# Computational notebook: an antibody Fv against a Calothrix iron transporter protein

The target is an iron ABC transporter substrate-binding protein from Calothrix; the chain modelled may be one domain of it.

Target sequence: MGNINFVKENKEVIAANGGNLRLLAMQNGIDIYKVWGKMMNCGGYGQCGTCIVEVTEGIENLSPRTDAENKILKKKPDNYRLACQTLVHGAVSVITKP

The site combines a helical stretch, Val35 to Met40, with the glycine- and cysteine-rich loop from Gly46 to Thr50. Trp36 and the two methionines offer greasy surface, while Lys34, Lys38 and Lys71 add positive charge. The binder is an antibody Fv. H: marks its heavy chain and L: its light chain; residues without a prefix belong to the target. Numbering runs sequentially along each chain.

Starting design, heavy then light chain: VH: EVQLVESGGGLVQPGGSLRLSCAASGFTSIKDMDSWVRQAPGKGLEWVASIVLRDLDTDYADSVKGRFTISADTSKNTAYLQMNSLRAEDTAVYYCARVQEGVKGLSLWGQGTLVTVSS VL: DIQMTQSPSSLSASVGDRVTITCRASQDIYKNLAWYQQKPGKAPKLLIYSASTLHSGVPSRFSGSGSGTDFTLTISSLQPEDFATYYCQQTFGDKVTFGQGTKVEIK

The two are predicted to dock like this:
Amino acid sequence: MGNINFVKENKEVIAANGGNLRLLAMQNGIDIYKVWGKMMNCGGYGQCGTCIVEVTEGIENLSPRTDAENKILKKKPDNYRLACQTLVHGAVSVITKP
Amino acid sequence: EVQLVESGGGLVQPGGSLRLSCAASGFTSIKDMDSWVRQAPGKGLEWVASIVLRDLDTDYADSVKGRFTISADTSKNTAYLQMNSLRAEDTAVYYCARVQEGVKGLSLWGQGTLVTVSS
Amino acid sequence: DIQMTQSPSSLSASVGDRVTITCRASQDIYKNLAWYQQKPGKAPKLLIYSASTLHSGVPSRFSGSGSGTDFTLTISSLQPEDFATYYCQQTFGDKVTFGQGTKVEIK
């Protein structure tokens, strides 16, 4: 169990161990998509670049990057994740729409 | 069938303002997204701004952020682009275009309206 | 910032020719690509989305292929009404970017 701190939204969400970051954000009214992504997102299959978040604290508490993330985030810093591919195992702070 | 018709273009001096309108005829869906795309004379296409009609959320190209404002009045089936602090490089034909739900692209386009920013 | 680069910038072709236009993305965009046709003085028209899905009403001589970084628009037998400029657009990321366009001219 750990809190997800959505920094821009100034909101903390309680995550059960292994919770999916995309689903948790959506279930708690956290808007992870910019305007274009609201129309074009892949539905959480790791096939688009519209659910990107920046992890500012607690990256060690997240599941490892997936193969999809490594391909999509190849040119991004290591603390960038696809929310749909990220499982939360402890306390973490994230910036949506970085 | 939905048709988009732009209006409001014209000649304006640098630093001036214009307001473009995009009227939709026919059935519209709140699940759609309206966009403005511009094309400078002899050049390619450049995205300007988009608005999701369901929640009125907006996003802008960096080149216009802070100067342009997209909005929509869903009761009038009309989207708007307020352009302030206009520059010569804003000279273009401005198209309104729509992403219809279920189509992963700009599936409807208006005829365009010319904006000329010149001293 | 995803740059889209089209090749060639222009080409000349005859009616009946098979025409191939390419679009390269600066990063992997999977199949998140659309193609547009624009005739002089007219608005663009959506041809293909999701790399290979033909939009409603578009003639079957148009096809799209590719995944990742390299994409192709093919016109199997060029018709007189197909002389136009073609643009690709990535639909992958949060910012919209188009290719610079490819003009298809009469030889």

Nothing here is measured in a laboratory: the structures are computed, and each effect is called from how a structure prediction model rates the interface. Each candidate is compared with the working design, which at first is the starting design.

## 1. L:Phe92→Leu with L:Asp94→Ile

Both mutations sit in CDR-L3. L:Phe92 rests on Cys48, Gly49 and Ile72, and its backbone hydrogen-bonds with that of Gly49. L:Asp94 lies against Lys34.

The pair is predicted to be damaging, so the working design stays. L:Leu92 keeps Cys48 and Gly49 but loses Ile72 and the backbone bond, while L:Ile94 leaves Lys34 and only grazes Gly49 and Ile52. A likely reason is that leucine, smaller than phenylalanine, covers less of the loop.

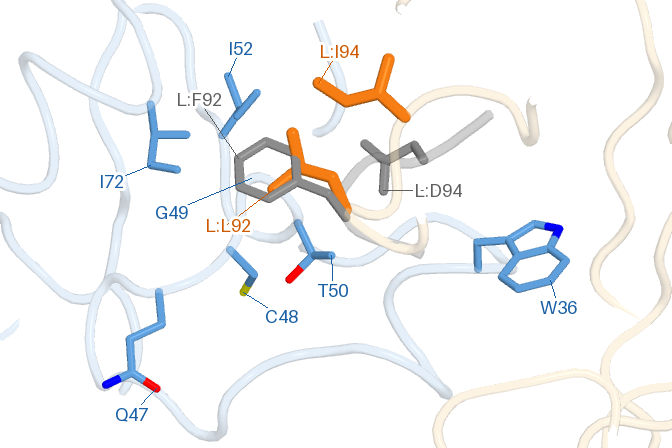
L:Phe92→Leu and L:Asp94→Ile, with old side chains gray, new ones orange and target residues such as Cys48, Gly49 and Ile72 blue. These views use one predicted model apiece and draw its polar contacts as dashes; a bond that most other predictions lack is treated as absent in the text.

## 2. H:Glu101→Ala with L:Thr91→Leu

H:Glu101, in CDR-H3, just grazes Met39. L:Thr91, in CDR-L3, sits against Met40.

Together these mutations are predicted to be advantageous, and both enter the working design. L:Leu91 now covers Trp36 as well as Met40, whereas H:Ala101 still only grazes Met39. Elsewhere, L:Asp28 gains a salt bridge with Lys71. Leucine's larger, greasier side chain probably suits the Trp36 and Met40 surface better than threonine.

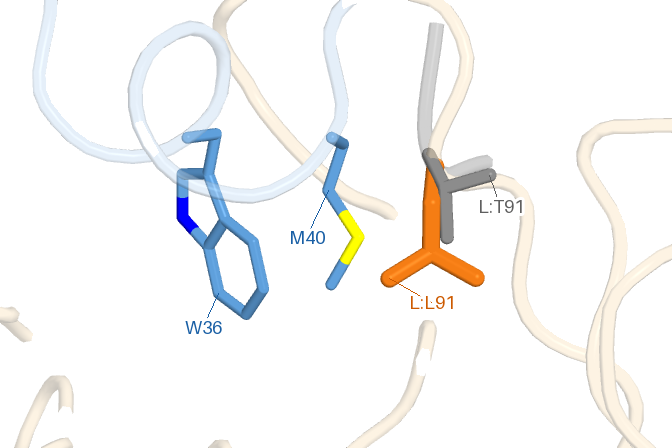
L:Thr91→Leu beside Trp36 and Met40.

## 3. H:Leu106→Thr with L:Phe92→Val and L:Val96→Ile

H:Leu106 (CDR-H3) and L:Val96 (CDR-L3) both press on Trp36. L:Phe92 still holds Cys48, Gly49 and Ile72.

The model expects this trio to be damaging, and none of it is kept. H:Thr106 merely brushes Trp36, and L:Val92 has only slight contact with Cys48 and Thr50, without the backbone bond to Gly49. L:Ile96 stays on Trp36. The polar threonine is probably a poorer partner for that aromatic surface.

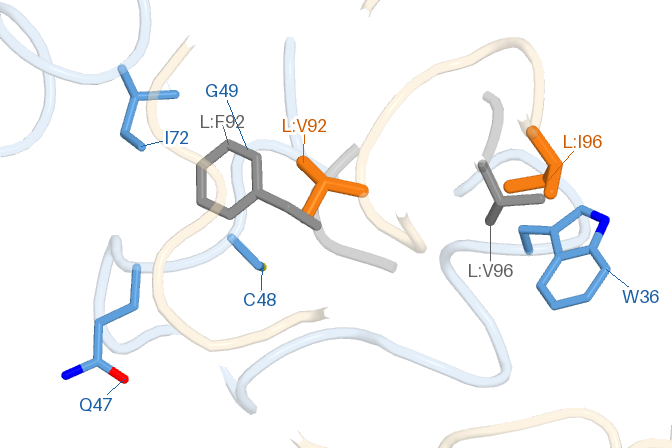
L:Phe92→Val and L:Val96→Ile near Trp36, Cys48, Gly49 and Ile72.

## 4. H:Ser50→Arg with H:Val52→Ile and H:Val103→Tyr

H:Ser50 and H:Val52 belong to CDR-H2. The serine lightly touches Val35 and Trp36; the valine sits firmly on Val35. H:Val103, in CDR-H3, skims Met40.

This combination is predicted to be severely damaging, and the working design is unchanged. The model finds no reliable placement, so new contacts cannot be read. One plausible cause is the charge that arginine brings to the nonpolar Val35 and Trp36 surface.

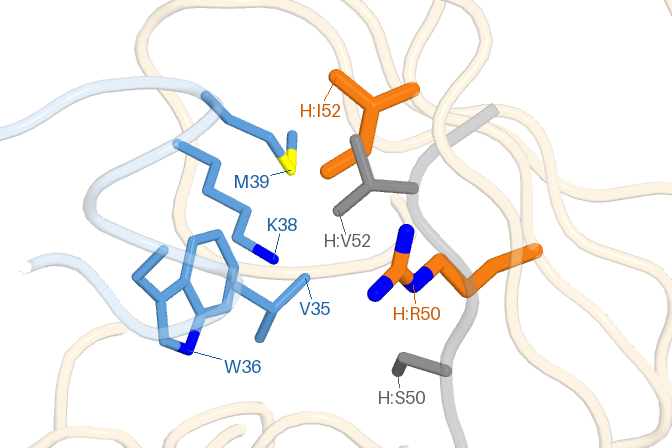
H:Val52→Ile and H:Ser50→Arg near Val35, Trp36, Lys38 and Met39.

## 5. H:Asp32→Glu with H:Met33→Val

These neighbors lie in CDR-H1. H:Asp32 makes slight contact with Met39, while H:Met33 spans Val35, Trp36 and Met39.

The prediction is strongly damaging, and neither mutation is carried forward. H:Val33 retains only Met39, H:Glu32 has no lasting contact, and framework H:Trp47 comes away from Trp36. Valine is probably too short to cover everything the methionine did.

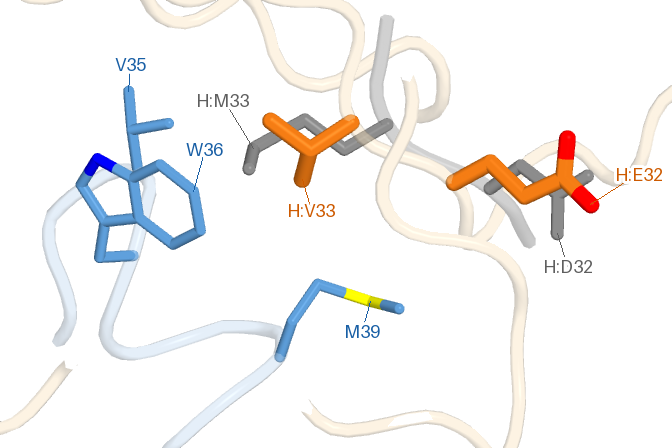
H:Met33→Val and H:Asp32→Glu beside Val35, Trp36 and Met39.

## 6. H:Leu106→Lys with L:Leu91→Gly

Both old leucines lie on Trp36, and L:Leu91 also reaches Met40.

This candidate is predicted to be highly damaging, leaving the working design as it was. No dependable pose emerges to show what the new residues touch. The likely problem is lost greasy cover: lysine brings charge to Trp36, and glycine has no side chain to offer.

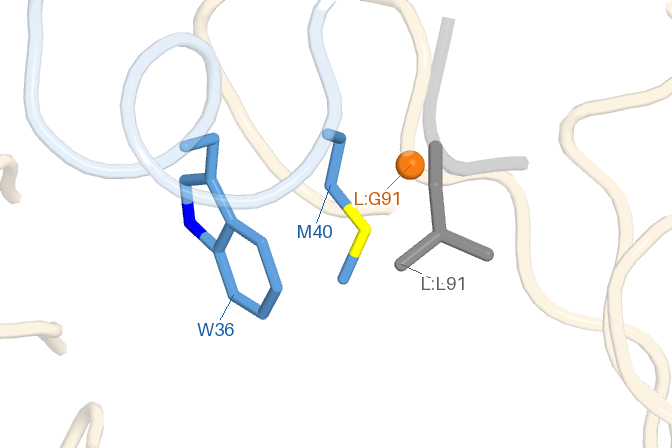
L:Leu91→Gly near Trp36 and Met40, with the variant laid onto the earlier design's pose.

## 7. H:Leu106→Phe with L:Asp94→Glu

H:Leu106 covers Trp36, and L:Asp94 sits against Lys34. Both replacements keep the general character of the original.

Even so, the pair is predicted to be damaging and is set aside. H:Phe106 stays on Trp36, L:Glu94 touches Lys34 and Thr50, and the backbone of L:Gly93 gains a hydrogen bond with that of Cys48. These contacts do not explain the decline.

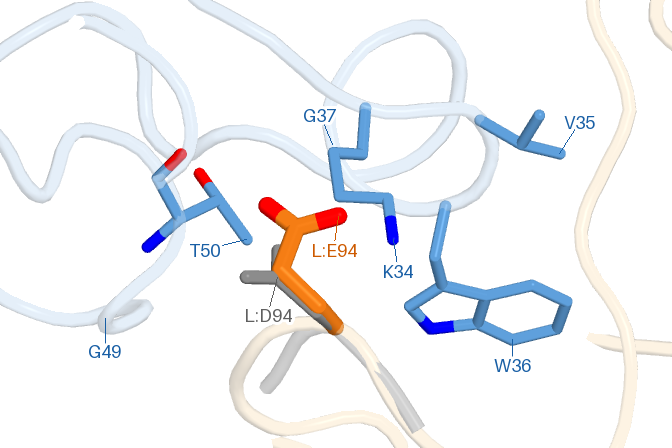
L:Asp94→Glu near Lys34, Gly49 and Thr50.

## 8. H:Thr58→Asn with L:Tyr30→Lys and L:Leu91→Ile

H:Thr58, in CDR-H2, barely meets Val35. L:Tyr30, in CDR-L1, rests on Gln47 and Ile72, and L:Leu91 on Trp36 and Met40.

Predicted to be damaging, the set is not adopted. L:Lys30 loses Ile72, L:Ile91 loses Trp36, and H:Asn58 changes little. The salt bridge between L:Asp28 and Lys71 also disappears, perhaps because a new lysine puts positive charge near Lys71.

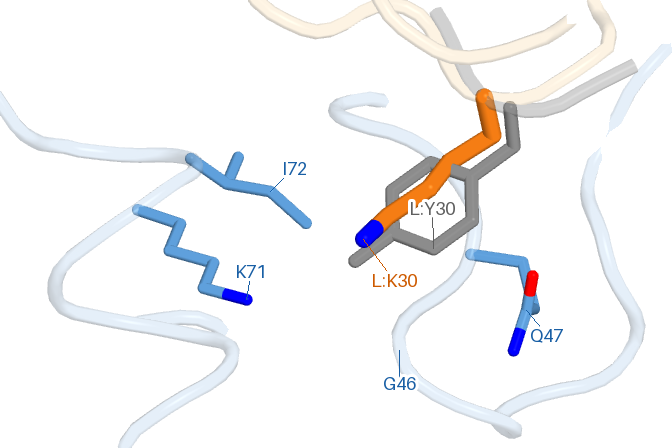
L:Tyr30→Lys near Gly46, Gln47, Lys71 and Ile72.

## 9. H:Arg54→Tyr with L:Gly93→Asn

H:Arg54, in CDR-H2, has no lasting target contact. L:Gly93, in CDR-L3, lightly touches Trp36, Gly49 and Thr50.

The two mutations are predicted to be advantageous together, and both join the working design. L:Asn93 settles on Gly49, H:Tyr54 grazes Lys38, and the side chain of L:Asp94 gains a hydrogen bond to the backbone of Gly37. Asparagine may help simply by offering more surface than glycine.

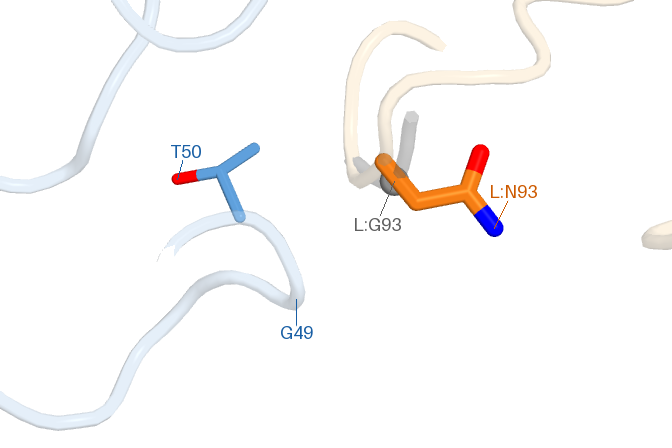
L:Gly93→Asn beside Gly49 and Thr50.

## 10. H:Leu106→Gly with L:Phe92→Trp

H:Leu106 still covers Trp36. L:Phe92 holds Cys48, Gly49 and Ile72, with its backbone bond to Gly49.

The forecast is heavily damaging, and the working design stands. The model cannot place this candidate reliably, so its contacts remain unknown. Glycine leaves no side chain over Trp36, which may contribute; tryptophan's share cannot be separated.

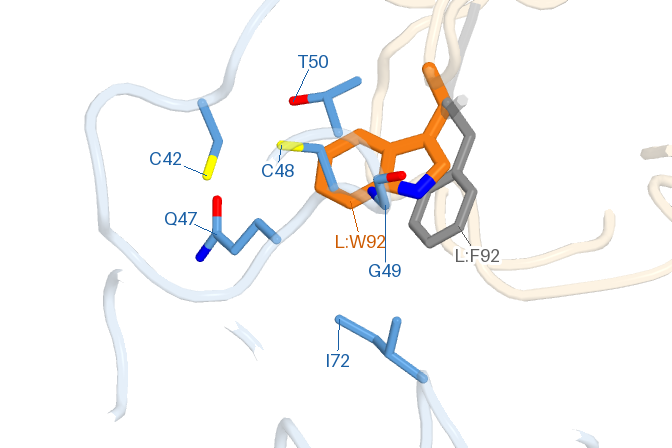
L:Phe92→Trp near Cys48, Gly49 and Ile72, with the variant laid onto the earlier design's pose.

## 11. H:Leu106→Val with L:Lys31→Ser and L:Val96→Pro

H:Leu106 and L:Val96 both lie on Trp36. L:Lys31, in CDR-L1, has no steady contact with the target.

This trio is predicted to be advantageous, and all three mutations are carried forward. L:Pro96 remains on Trp36, H:Val106 only skims it, and L:Ser31 stays clear of the target. H:Val52 gains Lys38, but L:Asn93 loosens from Gly49 and L:Asp94 loses its bond to Gly37. The contacts alone do not account for the gain.

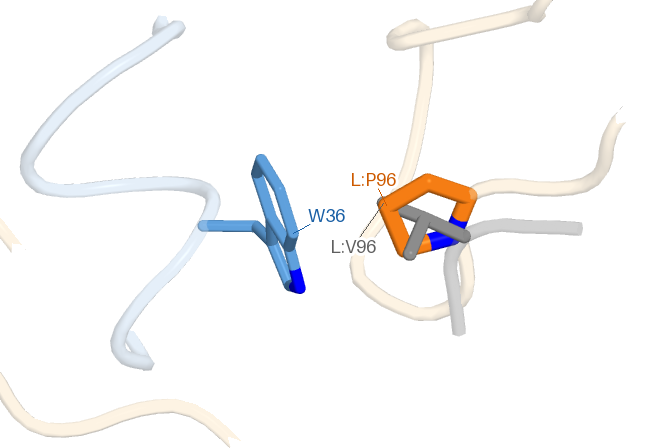
L:Val96→Pro against Trp36.

## 12. H:Ser50→Asp with H:Asp59→Tyr

Both positions are in CDR-H2. H:Ser50 lightly touches Val35 and Trp36, and H:Asp59 sits on Val35.

Modelled together, they are predicted to be severely damaging, so neither is retained. Again no trustworthy pose appears. Aspartate's charge beside nonpolar Val35 and Trp36 is a plausible cause, though the tyrosine may matter too.

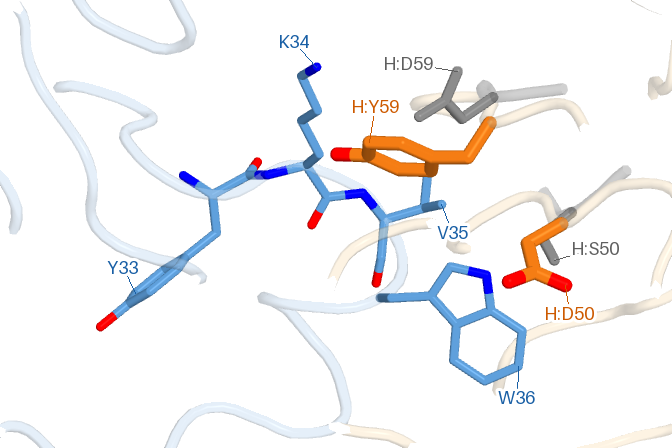
H:Asp59→Tyr and H:Ser50→Asp near Tyr33, Lys34, Val35 and Trp36, with the variant laid onto the earlier design's pose.

## 13. L:Leu91→Ile with L:Pro96→Leu

L:Leu91 covers Trp36 and Met40, while L:Pro96 rests on Trp36.

The model calls this exchange strongly damaging, and the working design holds. L:Ile91 now only grazes its two partners, although L:Leu96 stays on Trp36 and L:Asp94 regains its bond to the Gly37 backbone. The weaker cover from isoleucine fits the direction, but not clearly the size, of the drop.

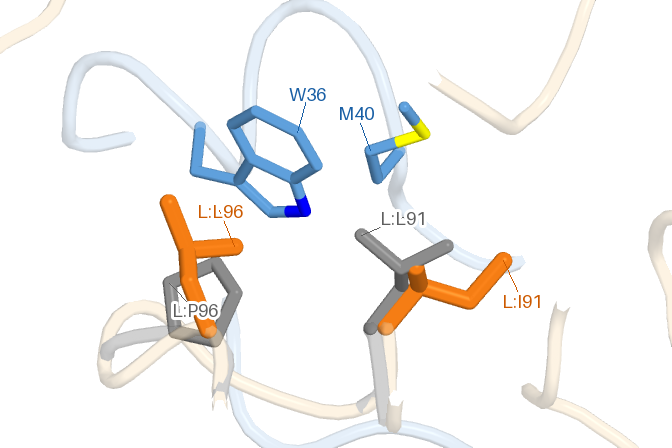
L:Leu91→Ile and L:Pro96→Leu near Trp36 and Met40.

## 14. H:Asp32→Leu with H:Asp55→Tyr

H:Asp32 skims Met39. H:Asp55, in CDR-H2, forms a salt bridge with Lys38 despite lying close to the like-charged Asp31.

Losing both aspartates is predicted to be very damaging, and the working design remains. H:Leu32 gains firm contact with Met39, and H:Tyr55 rests on Lys38 without a salt bridge. Losing that charge pairing is the likeliest cost.

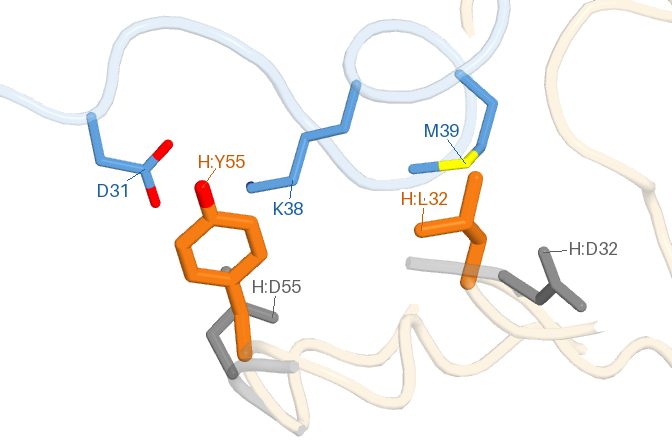
H:Asp55→Tyr and H:Asp32→Leu near Asp31, Lys38 and Met39.

## 15. H:Lys31→Asp with L:Asn93→Gly and L:Pro96→Val

H:Lys31, in CDR-H1, grazes Met39. L:Asn93 lightly touches Trp36, Gly49 and Thr50, and L:Pro96 lies on Trp36. The two light-chain mutations restore starting residues.

This candidate is predicted to be markedly damaging and is not kept. L:Val96 stays on Trp36, L:Gly93 only brushes it, and H:Asp31 still grazes Met39. L:Asp28 loses its salt bridge with Lys71, a charge pairing whose absence may explain part of the drop.

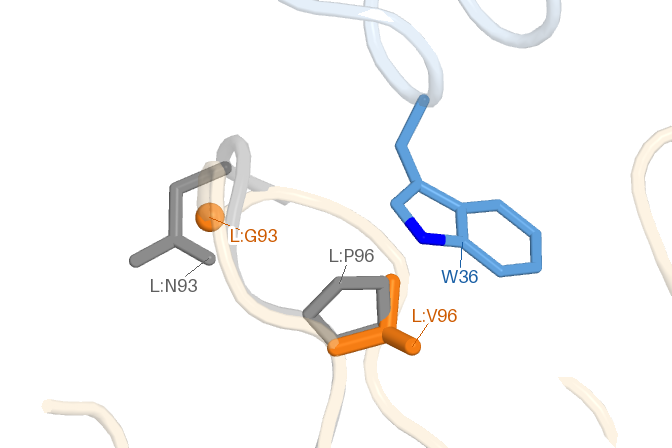
L:Asn93→Gly and L:Pro96→Val near Trp36, with the old binder laid onto the new pose.

## The final design

The working design from candidate 11 is the overall best, predicted to be far better than the start, with a confidently modelled interface.

Final design, heavy then light chain: VH: EVQLVESGGGLVQPGGSLRLSCAASGFTSIKDMDSWVRQAPGKGLEWVASIVLYDLDTDYADSVKGRFTISADTSKNTAYLQMNSLRAEDTAVYYCARVQAGVKGVSLWGQGTLVTVSS VL: DIQMTQSPSSLSASVGDRVTITCRASQDIYSNLAWYQQKPGKAPKLLIYSASTLHSGVPSRFSGSGSGTDFTLTISSLQPEDFATYYCQQLFNDKPTFGQGTKVEIK

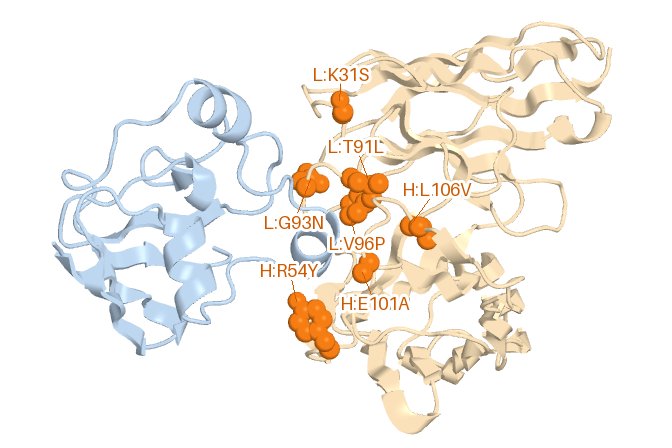
The whole final complex, target pale blue and binder pale orange, with side chains that differ from the start as orange spheres.

## What this target wants from a binder

The predictions favor greasy cover over Trp36 and its neighbors. H:Met33 spans Val35, Trp36 and Met39, and L:Leu91 covers Trp36 and Met40; the shorter or reshaped replacements tried there all sit in losing candidates. At H:106, valine appears in a winning set, while threonine, lysine, glycine and phenylalanine do not. At L:96, proline is favored over valine, isoleucine and leucine, though always alongside other mutations.

Phenylalanine at L:92 suits the Cys48, Gly49 and Ile72 pocket: leucine, valine and tryptophan all appear in losing sets. Acidic side chains matter around the lysines, with H:Asp55 and H:Asp57 pairing with Lys38 and L:Asp28 with Lys71. L:Asp94 beside Lys34 also seems worth keeping, since even glutamate does not help there.

What to avoid, on these predictions, is charge at H:50 facing Val35 and Trp36, or a lysine at L:30 near Lys71. Because every candidate combines mutations, these are leanings rather than isolated effects, and whether the final design truly binds remains unknown.